User: My target is the bacterial cobalamin biosynthesis protein CbiX, or possibly one domain of it, and I have a 63-residue minibinder.

Target: MKEHNKSQTVKANILLAHGSKDPRWRKPFETLLEKIENNSPKKIFRLCYLELCSPSLSETVNNLTDNNSKISTIIIHPIFLSAGVHFNEDIQTMVYDLQSIYPHLKFKINDVVGNNSIVSEAIIKVVTS

Starting binder: PLSEALKLAMFETQQEIMRERPGADMEDVNAEVLRRLGLGEFSHEQWRESAKFYAAEYARRRQ

Predicted structure:
Amino acid sequence: MKEHNKSQTVKANILLAHGSKDPRWRKPFETLLEKIENNSPKKIFRLCYLELCSPSLSETVNNLTDNNSKISTIIIHPIFLSAGVHFNEDIQTMVYDLQSIYPHLKFKINDVVGNNSIVSEAIIKVVTS
Amino acid sequence: PLSEALKLAMFETQQEIMRERPGADMEDVNAEVLRRLGLGEFSHEQWRESAKFYAAEYARRRQ
């Protein structure tokens, strides 16, 4: 039985966080990334920041495509509790620009994690314990 | 391998289509680039080669 070659469907997952000039800002997100990678060691994960610190989304995408020639899909997970209109427009614009630069990549922007009921349930448990 | 002249033509054609169709789905834009230039479908690697040229051109425009 022939098996399909899945090389052109290789996905990478980018966690997109808000940045800060304070270097201590990054540590909780780096710890989260480590835990995520331990949970799903066969999947590709990267962490980047919207602004104010490295790496940026564009730097992360460039690095991924340079180091993993078979990546064809980038899934962006915004690690925020909430998003306003300007935030959504900024991400959409950044992704559109990246799509024009990297014609071999397909991008998917997931909803902010704060809109997921699992996250809401966890927050409820924390604040009512 | 793609020639430098072809990559430039592809980039210029992409820019023209984007001006004609603001906000168009980039997969559709890229398919139209190939159609206008009389090219067949590109493999993942051919598009990746084009991306190297595109990245350099976009960087120049931001200067």

Where does the binder sit?

Expert: The site centres on the target's Tyr96 to His104, where a helix runs into a loop, and includes a neighbouring stretch around Thr65 and Ser69. Every structure and binding change here is a computational prediction, not an experimental observation.

User: Each step is compared with the working design, the best so far. In binder helix 3, Glu45 grazes target Ser69, and Tyr54 rests on target Ile101 and Pro103. Is E45S+Y54F an upgrade over the start?

Expert: No, it's predicted to be a large downgrade, with no reliable bound arrangement. Losing the acidic charge or the tyrosine hydroxyl could matter, but the paired edits hide which.

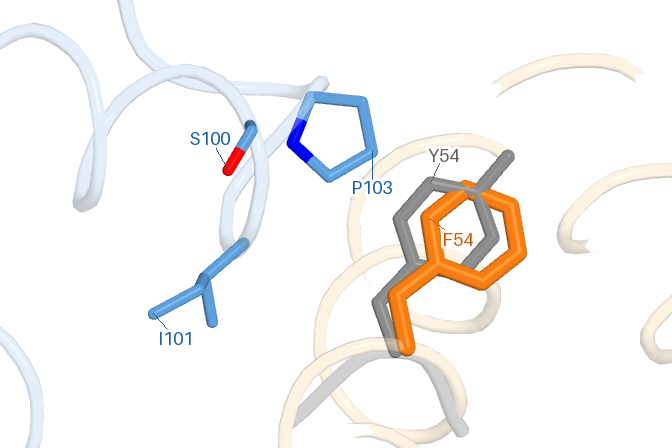
Y54F overlaid on the earlier pose near target Ser100, Ile101 and Pro103, with the old side chain gray, the new one orange and target residues blue. Each close-up shows one of several predicted models, with close polar atoms joined by dashes; a bond that most other predictions lack is treated as absent in the text.

User: The backbone of binder loop residue Ala24 hydrogen-bonds to target Tyr96, while Ser50 in helix 3 brushes target Pro103. How would you describe the impact of A24Q+S50R?

Expert: Strongly negative, the prediction says, and the binder's placement becomes uncertain. Both edits swap small side chains for long ones, so crowding is plausible at either position.

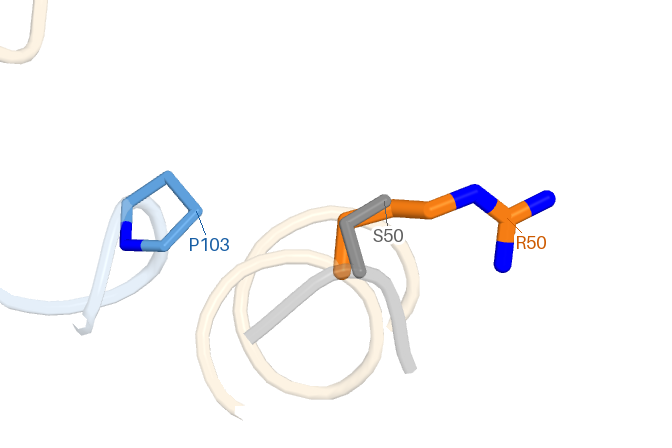
S50R overlaid on the earlier pose beside target Pro103.

User: In binder helix 3, His44 hydrogen-bonds to the target's Ser69 backbone and touches its Ser72 and His104. Binder Trp47 lies against target Pro103 and His104. Is H44S+W47Y worth synthesizing for tighter binding?

Expert: No, it is predicted to bind far worse, and no convincing complex emerges. Both side chains shrink, which may leave the target's loops poorly covered.

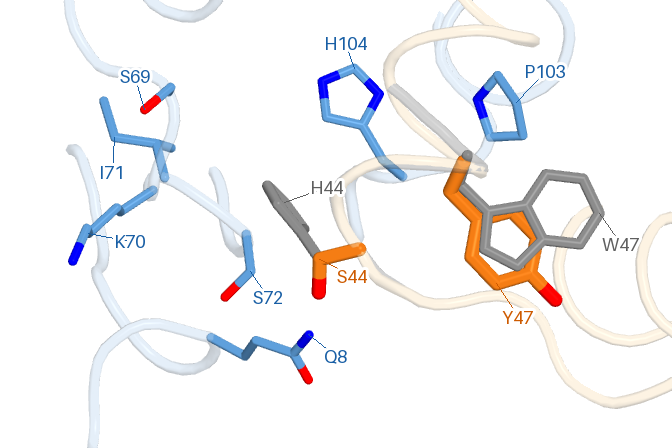
H44S+W47Y overlaid on the earlier pose near target Ser69, Ser72, Pro103 and His104.

User: Does A24L+E27D strengthen the binder's hold? Its Ala24 has that backbone bond to target Tyr96, and its Glu27, in helix 2, just reaches target Lys106.

Expert: No, predicted binding gets weaker, and the binder sits differently. Its Asp27 hydrogen-bonds to target Gln99 and forms a salt bridge with Lys106, but its Leu24 has no lasting contact. The new polar links apparently fail to make up for the shift and the lost backbone bond.

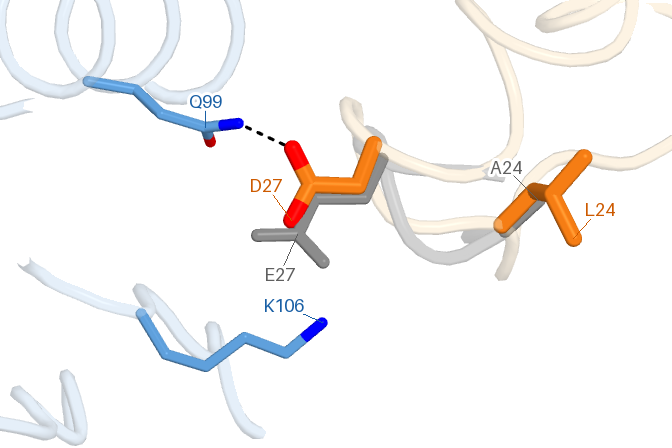
A24L+E27D with target Gln99 and Lys106, the old binder overlaid on the new pose.

User: Arg48, in binder helix 3, hydrogen-bonds to the target's Thr65 backbone and leans on its Ser69 and His104. Does R48Y weaken or strengthen binding?

Expert: It strengthens predicted binding, so R48Y enters the working design. Tyr48 keeps the same partners, and binder Ala51 gains contact with target His104. The hydroxyl can donate a hydrogen bond as arginine does, while the ring probably offers a firmer packing surface with less flexibility to lose.

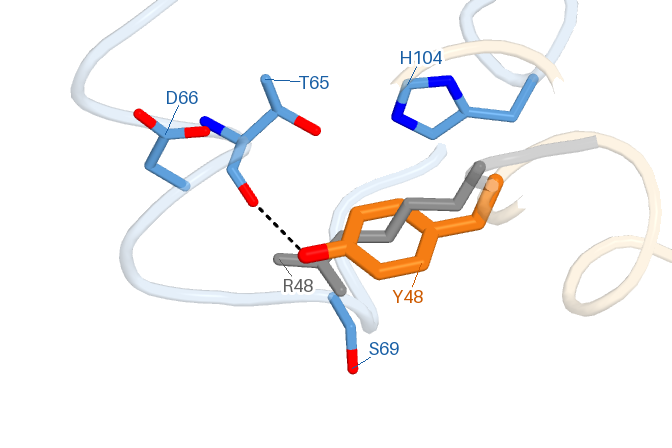
R48Y beside target Thr65, Asp66, Ser69 and His104.

User: Binder Ser50 now has no consistent target contact. How would S50V change engagement?

Expert: It sharply weakens predicted engagement, leaving no dependable placement. The contacts don't explain this, though valine's branched side chain may sit poorly in helix 3.

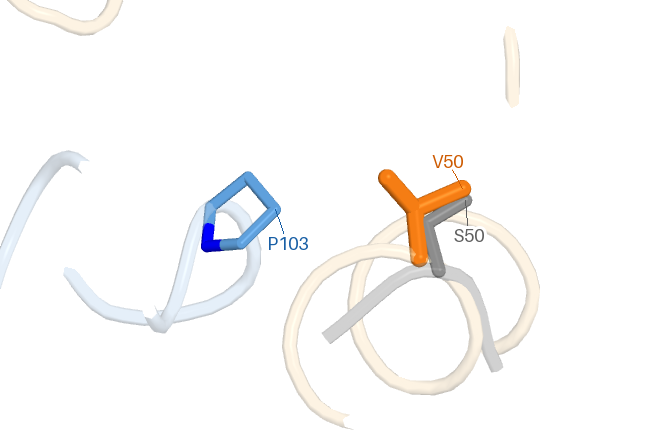
S50V overlaid on the earlier pose near target Pro103.

User: Gly23, in the binder's loop, lightly touches target Tyr96. Is G23F an upgrade over the working design?

Expert: No, it's a steep computed downgrade, without a well-defined complex. Glycine allows backbone turns that other residues resist, so phenylalanine might distort the loop that presents binder Ala24.

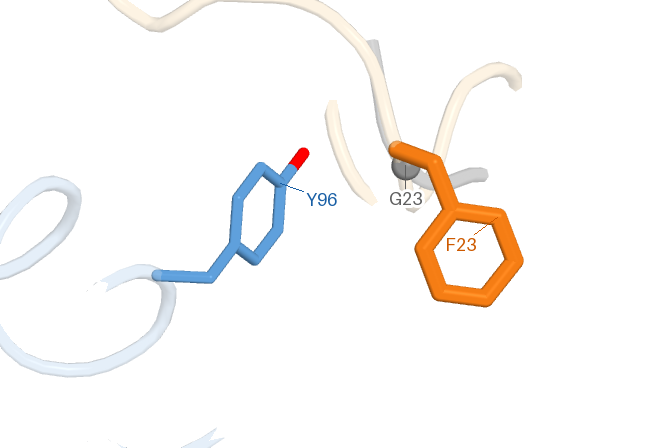
G23F overlaid on the earlier pose beside target Tyr96.

User: Asn30, in binder helix 2, skims target Pro103. What impact would N30M have?

Expert: A very negative one is expected, and the binder cannot be placed reliably. So faint a contact doesn't account for that; perhaps the short polar side chain supports the binder's own shape.

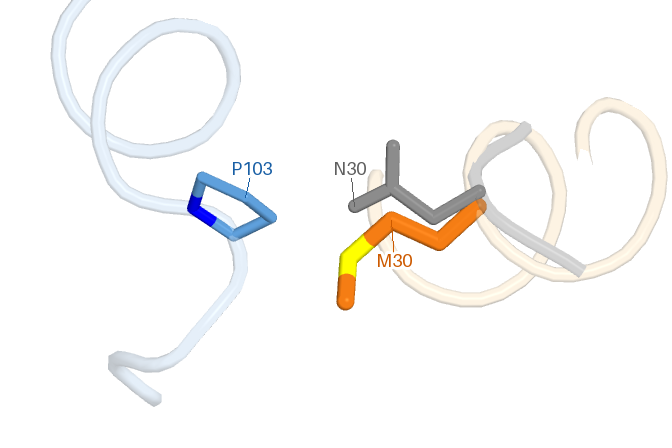
N30M overlaid on the earlier pose near target Pro103.

User: In the binder's loop, Arg21 has no regular target partner, and Gly23 grazes target Tyr96. Is R21L+G23F worth making?

Expert: No, its modelled binding is far worse, with no settled arrangement. G23F does similar damage alone, so it may suffice here, and R21L offers no rescue.

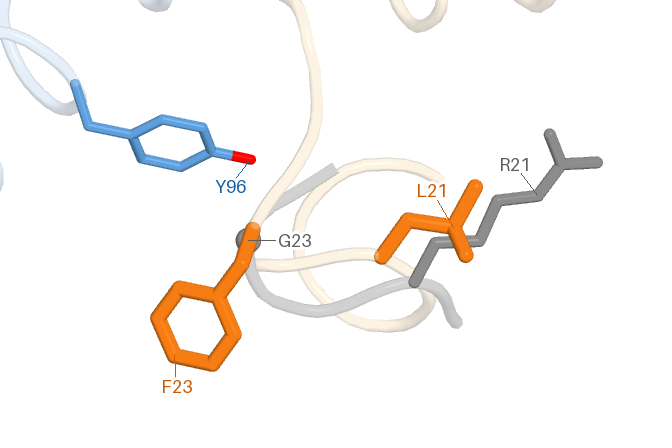
R21L+G23F overlaid on the earlier pose near target Tyr96.

User: Met26, in binder helix 2, nestles against target Tyr96, Gln99 and Ser100. Binder Tyr48 bonds to the target's Thr65 backbone and covers its Ser69 and His104. Does M26H+Y48N strengthen the hold?

Expert: No, predicted binding gets much weaker, and the new contacts are uncertain. Polar histidine may fit badly where flexible, nonpolar methionine lies, and asparagine is probably too short to do tyrosine's job. Either could be responsible.

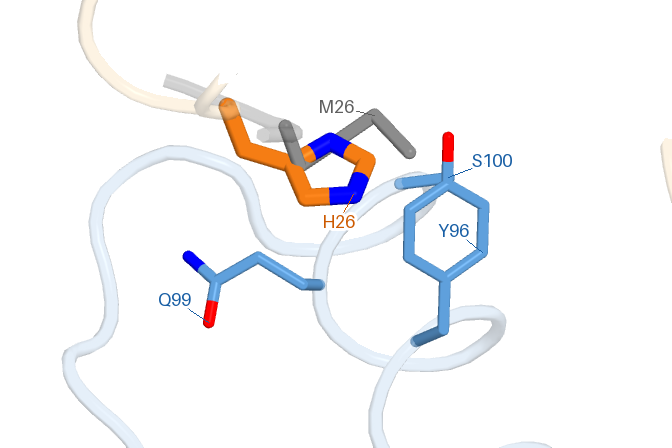
M26H with target Tyr96, Gln99 and Ser100.

User: Binder Asn30 skims target Pro103, while Ala51 in helix 3 tucks against target Tyr102, Pro103 and His104. Does N30Y+A51G weaken or strengthen binding?

Expert: It weakens it greatly in the prediction. Binder Tyr30 hydrogen-bonds to the backbones of target Gln99 and Ser100 and meets Pro103, but binder Gly51 only brushes target Ile101 and Pro103. The binder's Tyr54 also loses its packing with target Pro103, and its Tyr58 loses a hydrogen bond to target Ser100. Glycine may loosen helix 3, or the new ring may push it aside.

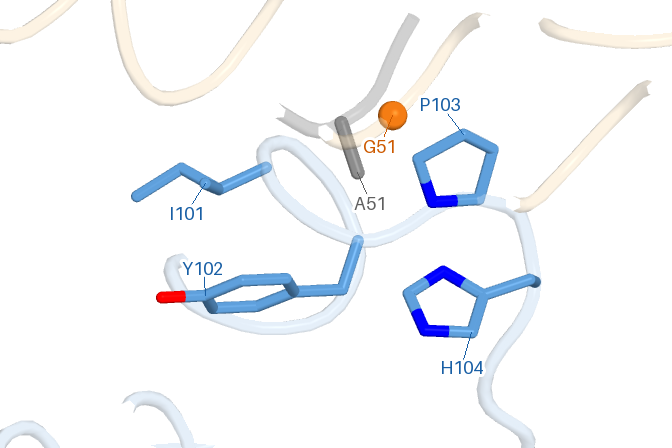
A51G facing target Ile101, Tyr102, Pro103 and His104.

User: In the working design, binder Glu27 forms a salt bridge with target Lys106. Tyr58, in binder helix 3, hydrogen-bonds to target Ser100 and rests against it and Ile101. How would E27R+Y58P change engagement?

Expert: Computed engagement falls a long way, with no trustworthy complex. Arginine would bring a positive charge toward lysine, while proline removes the aromatic ring and tends to break helices. Both may contribute.

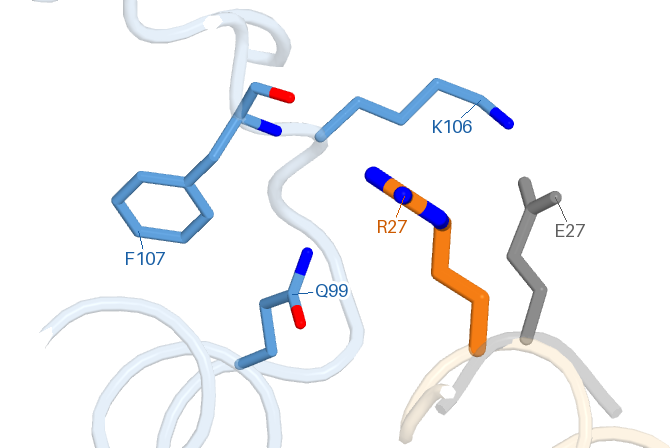
E27R overlaid on the earlier pose near target Gln99, Lys106 and Phe107.

User: Is A24F+H44D an upgrade? Binder Ala24 bonds to target Tyr96, and binder His44 meets target Ser69, Ser72 and His104.

Expert: No, it's a major predicted downgrade, and the docking is unresolved. Phenylalanine may overfill the binder's loop, or aspartate may bury a charge where histidine's ring fits.

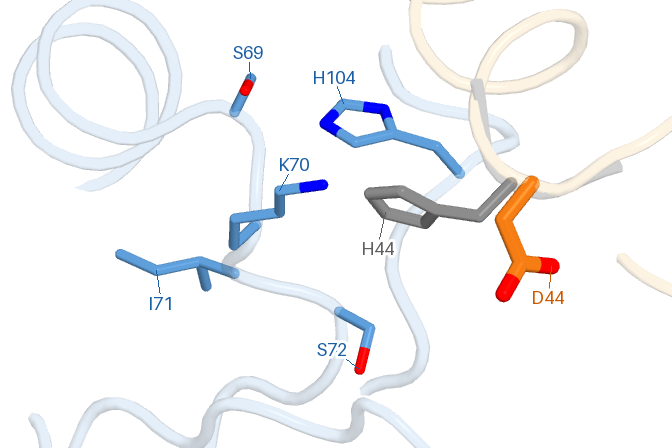
H44D overlaid on the earlier pose near target Ser69, Lys70, Ser72 and His104.

User: In binder helix 3, Ala55 just reaches target Ile101 and Tyr102, and Tyr58 engages target Ser100 and Ile101. How would you describe the impact of A55L+Y58H?

Expert: Heavily negative, by the prediction, with no clear bound position. Leucine's branched end might crowd the target, or histidine might replace tyrosine poorly; this step can't separate them.

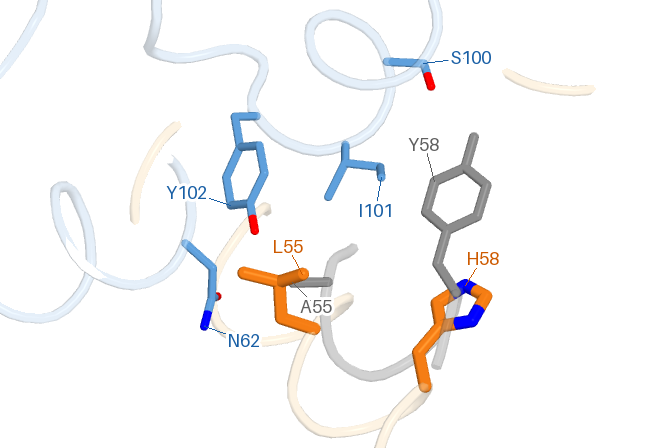
A55L+Y58H overlaid on the earlier pose near target Asn62, Ser100, Ile101 and Tyr102.

User: Binder Arg21 still lacks a stable target contact, while binder Tyr58 bonds to target Ser100 and lies against it and Ile101. Is R21A+Y58Q worth synthesizing?

Expert: Yes, likely so: predicted binding improves, and both edits join R48Y in the working design. Ala21 has no lasting target contact either, and Gln58 keeps only the packing against target Ile101, so the contacts don't explain the gain. Alanine might help the binder's loop settle, but neither edit is tested alone.

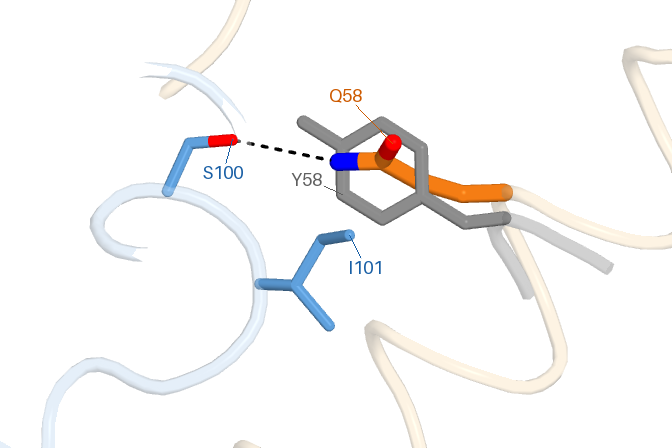
Y58Q beside target Ser100 and Ile101.

User: Does A24Y+H44K strengthen the hold? It alters binder Ala24, bonded to target Tyr96, and binder His44, set against target Ser69, Ser72 and His104.

Expert: No, modelled binding gets far weaker, with no credible placement. Serine, aspartate and lysine at binder position 44 all accompany losses, suggesting that histidine's shape matters. Larger residues at 24 do too, but every one of these comes with a second edit.

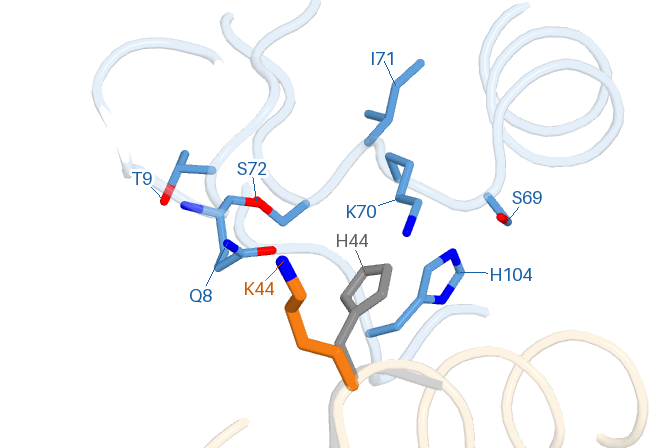
H44K overlaid on the earlier pose near target Thr9, Ser69, Ser72 and His104.

User: Binder Glu27 now only grazes target Lys106, and binder Ala51 sits against target Tyr102, Pro103 and His104. Does E27R+A51I weaken or strengthen binding?

Expert: It severely weakens predicted binding, and the complex is ill-defined. Isoleucine may be too large for alanine's snug space, although charge repulsion from Arg27 could also be to blame.

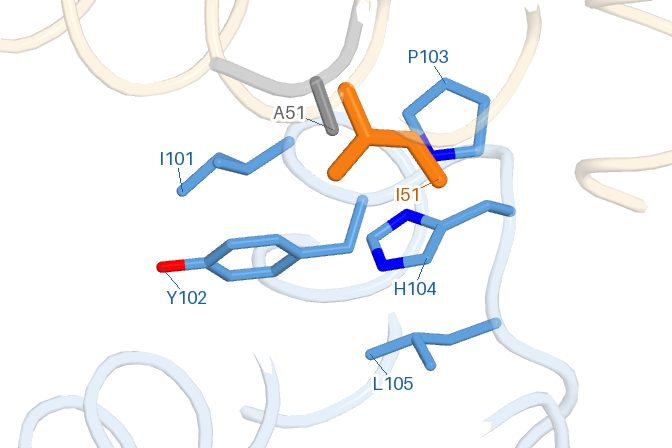
A51I overlaid on the earlier pose against target Ile101 through Leu105.

User: In binder helix 3, Ala55 brushes target Ile101, and Gln58 rests against that same residue. How would A55K+Q58Y change engagement?

Expert: It strengthens predicted engagement, and both edits are kept. Lys55 hydrogen-bonds to target Asn62, forms a salt bridge with Asp66 and lies along Ile101 and Tyr102. The restored binder Tyr58 again bonds to target Ser100 and touches it and Ile101. Lysine seems well suited, with a hydrocarbon stem crossing nonpolar surface and a charged tip reaching polar partners, but its share of the gain isn't isolated.

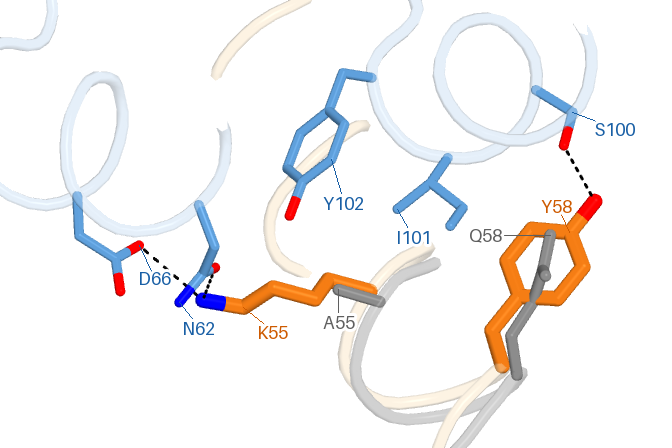
A55K+Q58Y with target Asn62, Asp66, Ser100, Ile101 and Tyr102.

User: Which design comes out best overall?

Expert: The one carrying R21A+R48Y+A55K: PLSEALKLAMFETQQEIMREAPGADMEDVNAEVLRRLGLGEFSHEQWYESAKFYKAEYARRRQ

It is predicted to bind far better than the start, with a confidently modelled interface. In it, binder Glu45 also forms a salt bridge with target Lys70, and binder His44 touches target Thr9.

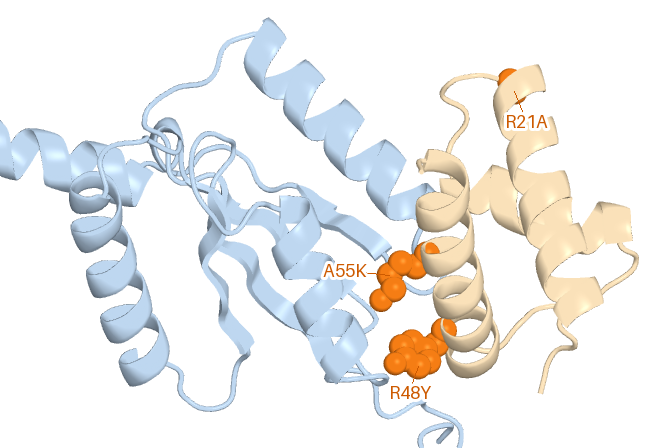
The final complex, with the target pale blue, the binder pale orange and side chains that differ from the start as orange spheres.

User: So what does this target want from a binder?

Expert: The predictions favor a ring-rich face on binder helix 3. His44 and Tyr48 combine packing with hydrogen bonds to the target's Ser69 and Thr65 backbones, while Trp47 and Tyr54 cover the target around Pro103. Among those rings, alanine appears the right size at 51. Lysine at 55 and glutamate at 45 complement target Asp66 and Lys70. Tyrosine at 58 serves target Ser100 and Ile101, though glutamine is accepted alongside Ala21.

Elsewhere, the favored design keeps nonpolar Met18 and Met26 against target Tyr96 and Ser100. Its Gln14 hydrogen-bonds to the target's Ser100 backbone, and its Ala24 backbone to target Tyr96. Binder positions 14 and 18 are never varied, so their preferences are unknown.

The predictions argue most directly against G23F, N30M and S50V, each costly alone despite little target contact at those positions. Paired edits also suggest avoiding bulk at binder position 24, arginine at 27, replacement of His44, a larger or smaller residue at 51, and proline in helix 3.